Target, an endonuclease/exonuclease/phosphatase domain-containing protein from Phytophthora (possibly a single domain of it): MRYASLLATALTVAALDETLGASCHVTPLLKVMSFNLRTSIANDPCPSGCWEQRKWRTKQLVEKYQPDLIGTQEGAPDQIQFFQDQLLFASTGDCAGDCQWNERNSIFYKADRWELLETSTFALVLFIS

Starting design, a 63-residue minibinder: GPKKFDPDEIVADVLEEIPNATFIEIVVAKPRDPADLDREVYAANIYVEDSDGNTHPAIIVSQ

The site consists mostly of beta strands. The binder's first strand pairs, backbone to backbone, along the target's R113 to L124, a stretch that mixes charged residues with nonpolar ones such as W114, L116 and F122. The binder's helix rests against part of this stretch, while its second and third strands cover target residues including L30, V32, Q73 and I107.

All structures here, and all verdicts on whether an edit helps, hurts or preserves binding, are computed rather than measured. Each round edits the reference, the best design so far, beginning with the starting design.

## Round 1

What happens with F5->H, in the binder's opening loop, and E17->M, in its helix?

Prediction: Binding is expected to stay about the same, and neither edit is kept. Binder F5 only grazes target E118, and histidine holds no lasting contact. Position 17 has none with either side chain, so there seems little to lose at either place.

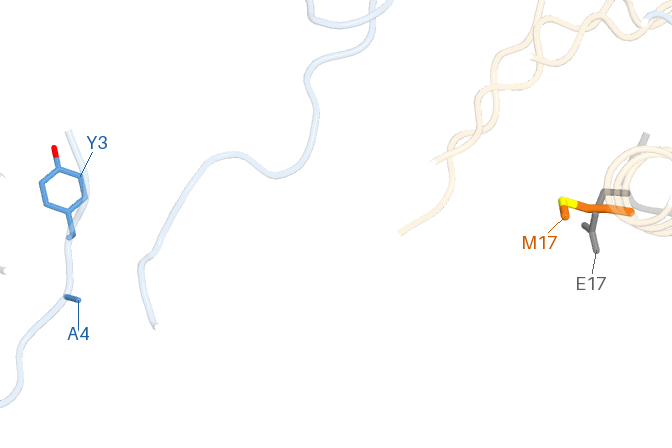
E17->M with target Y3 and A4; the old side chain is gray, the new one orange and the target's residues blue. Here and below, any dashes link polar atoms that lie close in one sampled model; only those that persist from model to model count as bonds in the text.

## Round 2

How does N45->H, in the binder's second strand, affect binding?

Prediction: The variant is expected to be a comparable binder, so the reference stands. N45 lies against target G71 and I107 and hydrogen-bonds to Q73 and the backbone of T72 and N105. Histidine keeps the Q73 bond and trades the backbone bonds for packing, apparently an even exchange.

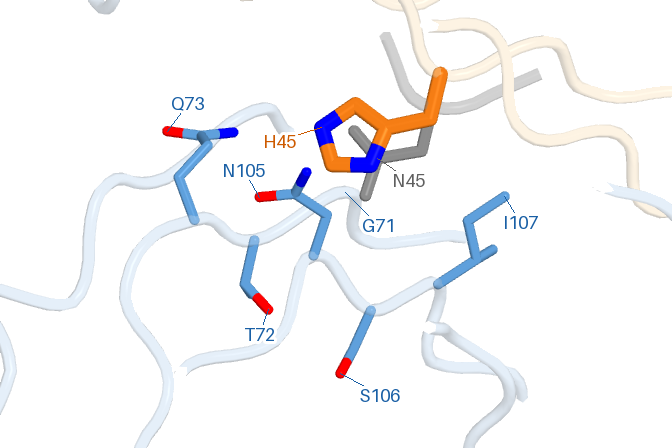
N45->H with target G71, T72, Q73, N105 and I107.

## Round 3

What follows from I59->E in the binder's third strand?

Prediction: This edit is predicted to weaken binding and is dropped. Isoleucine rests on target V32 and S34, whereas glutamate merely brushes S34. A carboxylate prefers water and probably makes a poor cover for the nonpolar valine.

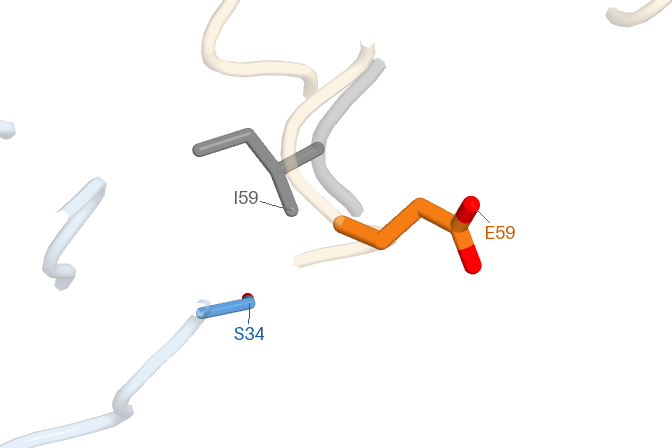
I59->E with target S34, the old binder laid onto the new pose.

## Round 4

How does the binder fare with R39->F in its second strand and I59->L in its third?

Prediction: It is expected to be a weaker binder, and both edits are discarded. Position 39 swaps a faint contact with target L29 for one with W114. Leucine at 59 keeps target S34 but leaves V32 for G71. Losing V32 echoes round 3 and suggests that isoleucine's shape matters, although the paired edit prevents assigning blame.

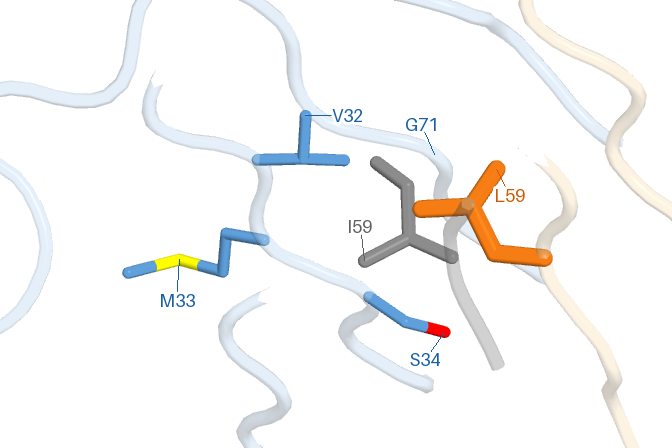
I59->L with target V32, M33, S34 and G71.

## Round 5

What does A43->P do in the binder's second strand?

Prediction: It is predicted to weaken binding severely, so alanine stays. A43 makes only light contact with target L69 and I107, and the variant cannot be placed reliably on the target. Proline lacks a backbone NH and restricts backbone angles, so it may distort the strand that positions other interface residues.

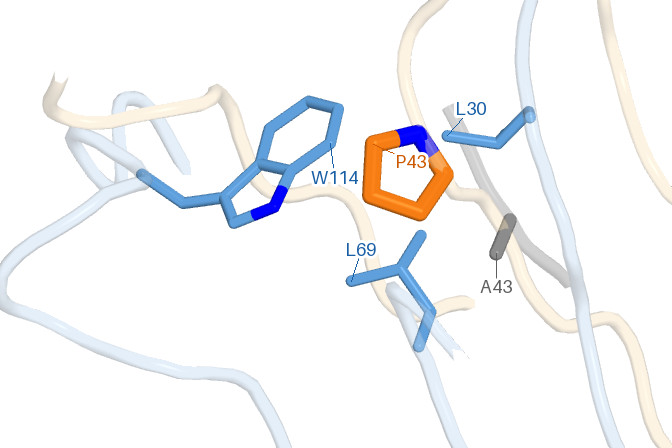
A43->P with target L30, L69 and W114, the variant laid onto the earlier design's pose.

## Round 6

What comes of combining L15->F in the binder's helix with R32->E in its first strand?

Prediction: A much weaker binder is expected, and the reference is unchanged. R32 lies along target D112 to E115 and hydrogen-bonds to the backbone of A111 and W114. Glutamate keeps the backbone pairing with target R113 but loses those two bonds and puts a negative charge near E115. Position 15 loses its slight contact with target L124, and the binder moves. Charge repulsion is a plausible cause, though neither edit is tested alone.

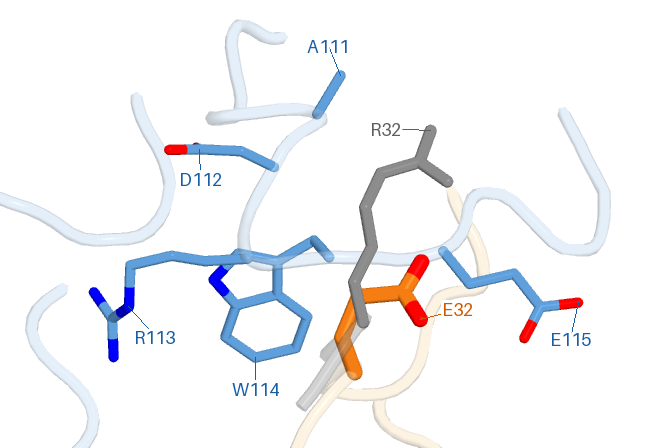
R32->E with target A111 through E115.

## Round 7

What is the effect of V27->N in the binder's first strand?

Prediction: The edit is predicted to weaken binding greatly and is not kept. Valine sits against target I107 and L116. Asparagine instead hydrogen-bonds to target T92 and T119 as the binder repositions. The new polar bonds apparently fail to repay the lost hydrophobic packing.

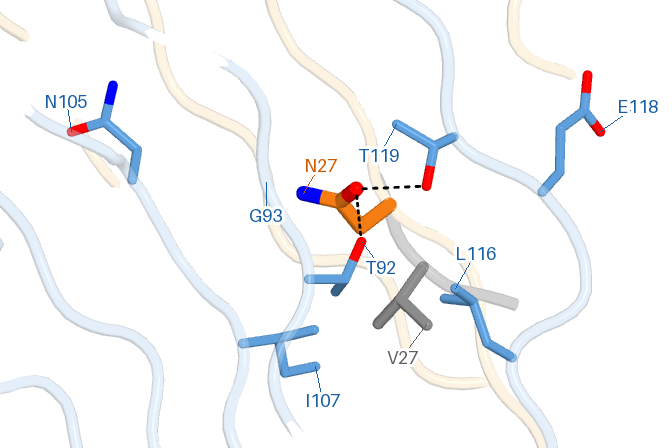
V27->N with target T92, I107, L116 and T119.

## Round 8

Where do K30->H, in the binder's first strand, and A35->E, in the following loop, lead?

Prediction: Together they are predicted to strengthen binding, and both enter the reference. Histidine keeps lysine's backbone pairing with target E115 and its packing against E115 and L117, and adds a hydrogen bond to E115. Position 35 has no persistent contact before or after. The added bond may help, but the credit cannot be divided between the edits.

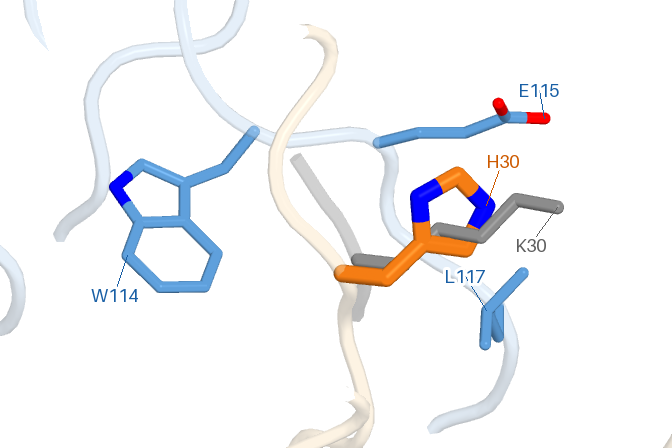
K30->H with target W114, E115 and L117.

## Round 9

How does the new reference respond to V28->M in its first strand?

Prediction: The variant is expected to be a weaker binder, so valine remains. Backbone bonds to target L117 and E118 survive, but packing moves from L117 to E118. Beta-branched valine favors strands and may suit this position better than the longer, more flexible methionine.

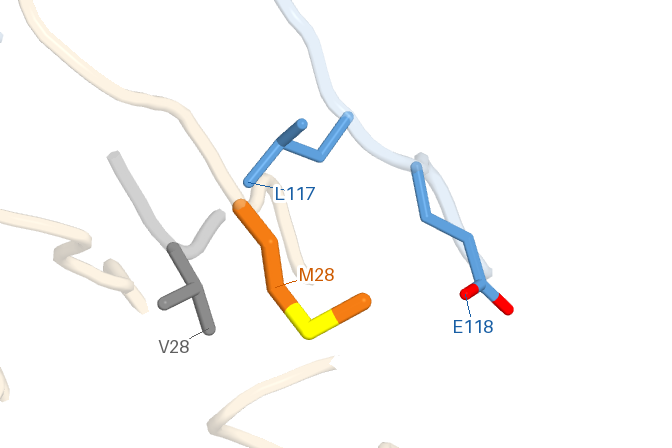
V28->M with target L117 and E118.

## Round 10

What results from F23->A, early in the binder's first strand?

Prediction: Binding is predicted to weaken, and the edit is set aside. The phenyl ring spans target N105, T121 and A123, while alanine just reaches N105 and F122. A methyl group probably covers too little surface to replace it.

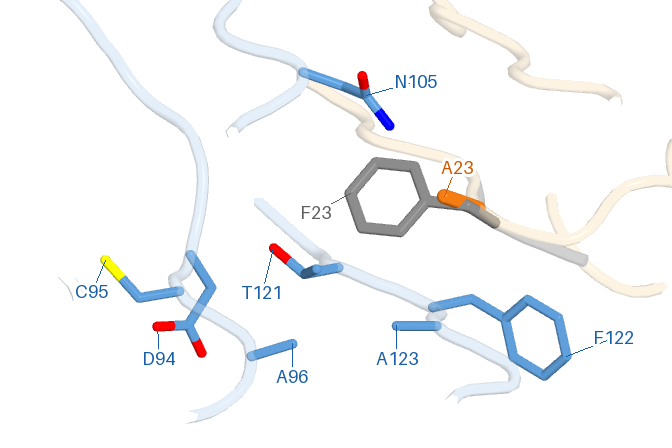
F23->A with target N105, T121, F122 and A123.

## Round 11

What if V28->M comes with E35->F in the binder's loop?

Prediction: This pair is expected to give a far weaker binder and is rejected. M28 retains the backbone bonds and lies against target L117 and E118, while neither residue at 35 has a stable contact. The drop exceeds that for V28->M alone, which suggests E35->F adds a cost, though its contacts do not show why.

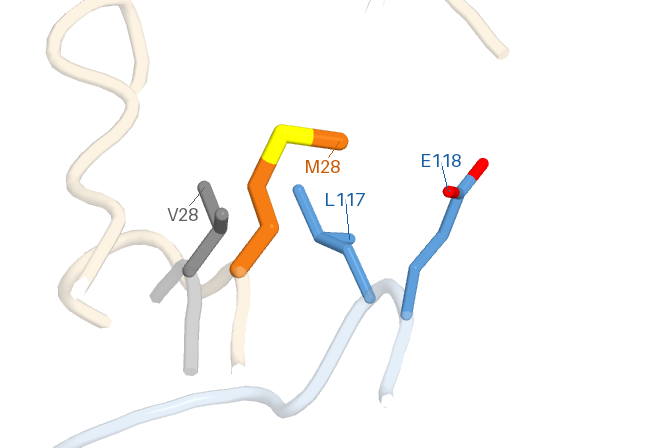
V28->M with target L117 and E118.

## Round 12

How does P31->V, late in the binder's first strand, change things?

Prediction: The variant is expected to be a stronger binder and becomes the reference. Proline contacts target W114, while valine reaches both W114 and L116 and restores a backbone NH, which may make a more regular strand. The binder also settles differently: its K4 replaces K3 in a salt bridge with target E118, and its P7 and V11 gain target F122 and L124, respectively. The benefit may therefore be spread across the interface.

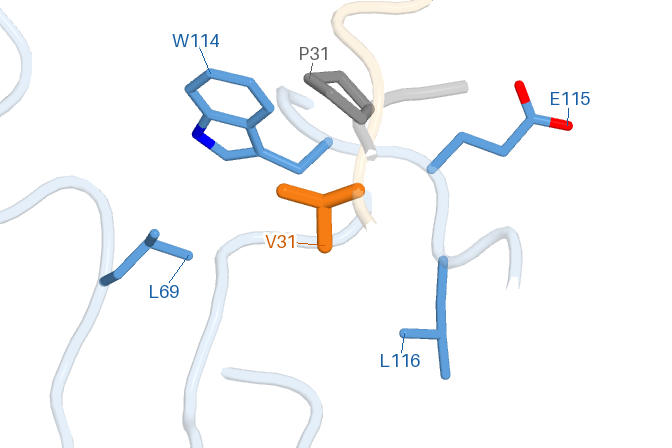
P31->V with target L69, W114, E115 and L116, the old binder laid onto the new pose.

## Round 13

What do I24->F, in the binder's first strand, and V61->A, in its third, do together?

Prediction: They are predicted to leave binding about where it was, and neither is kept. F24 preserves the backbone pairing with target L124 and adds packing against L124 and L126. V61 rests on target L30, whereas alanine only skims L30 and V32. A gain and a loss may cancel, or both may be small.

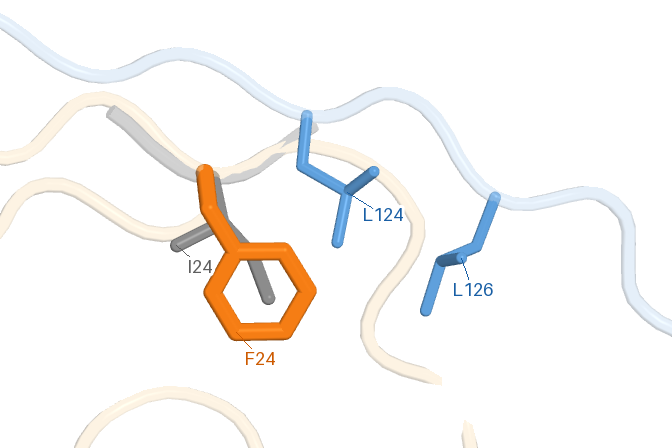
I24->F with target L124 and L126.

## Round 14

What about V11->I in the binder's helix with N45->G in its second strand?

Prediction: A binder of similar strength is expected, so the reference holds. Position 11 keeps target L124 but loses F122. Glycine gives up all of N45's hydrogen bonds to the target, leaving a faint contact with I107. Binder I26 and V28 gain packing against target F122, which may compensate. Taken with round 2, this suggests N45 is less essential than its contacts imply.

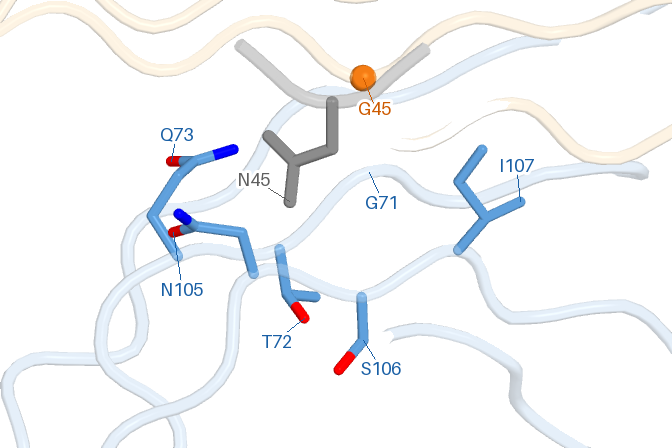
N45->G with target G71, T72, Q73, S106 and I107.

## Round 15

What does the charge reversal E40->R do in the binder's second strand?

Prediction: It is predicted to preserve binding and is not adopted. Glutamate leans on target L117, and arginine touches it only lightly. Neither forms a salt bridge with the target, which may explain the indifference to charge.

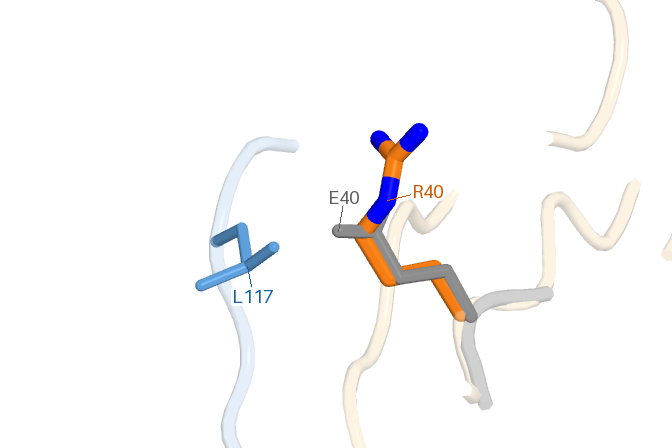
E40->R with target L117.

## Round 16

How does P34->L, in the loop after the binder's first strand, turn out?

Prediction: The edit is predicted to strengthen binding and joins the reference. Proline scarcely meets target R113. Leucine forms a backbone hydrogen bond with it and nestles against R113, W114 and E115, while binder E35 gains a salt bridge to target R113. Removing proline frees a backbone NH, which probably lets the pairing extend into the loop.

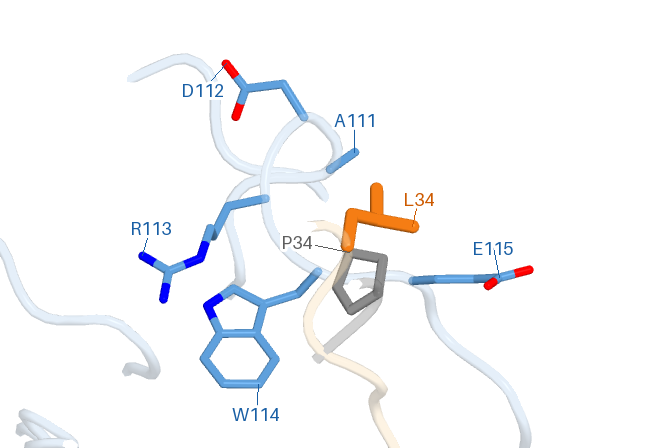
P34->L with target A111 through E115.

## Round 17

What happens with E40->L in the binder's second strand?

Prediction: Binding is expected to be essentially unchanged, and glutamate stays. Although hydrophobic, leucine makes less contact with target L117 than glutamate does. As in round 15, this side chain seems to contribute little.

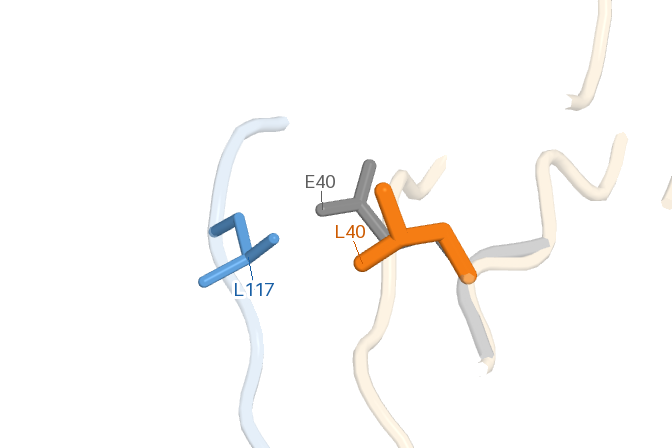
E40->L with target L117.

## What the predictions favor

The best design overall is the round 16 variant: GPKKFDPDEIVADVLEEIPNATFIEIVVAHVRDLEDLDREVYAANIYVEDSDGNTHPAIIVSQ

It carries K30->H, P31->V, P34->L and A35->E. It is expected to be a far stronger binder than the starting design, and its interface is modelled with confidence.

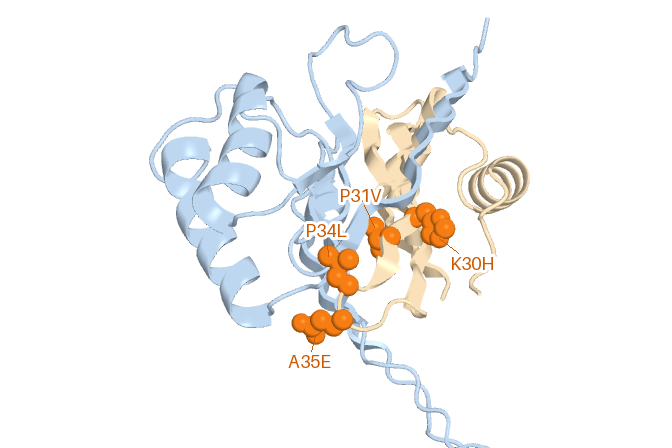
The final complex, with the target pale blue, the binder pale orange and the side chains that differ from the start as orange spheres.

The predictions favor a long binder strand paired with the target's backbone from R113 to L126. This pairing has slid by two residues since the start, so binder I24 faces target L124 instead of F122, and contacts from early rounds do not all carry over. Valine at binder position 31 and leucine at 34 supply backbone NH groups and nonpolar side chains beside target W114. Around them the charges are complementary, with binder D33 and E35 meeting target R113, binder R32 meeting target E115, and binder K4 meeting target E118. Histidine at binder position 30 is favored in combination with E35.

Elsewhere on the binder, the predictions favor a large side chain such as phenylalanine at 23, valine at 27 and 28, and isoleucine at 59 over target V32. Positions 40 and 45 tolerate the replacements tried. The predictions argue against proline at 31, 34 or 43, polar replacements at 27 or 59, methionine at 28 and alanine at 23. On the less direct evidence of paired edits, they also disfavor phenylalanine at 35 and a negative charge at 32, beside the target's E115.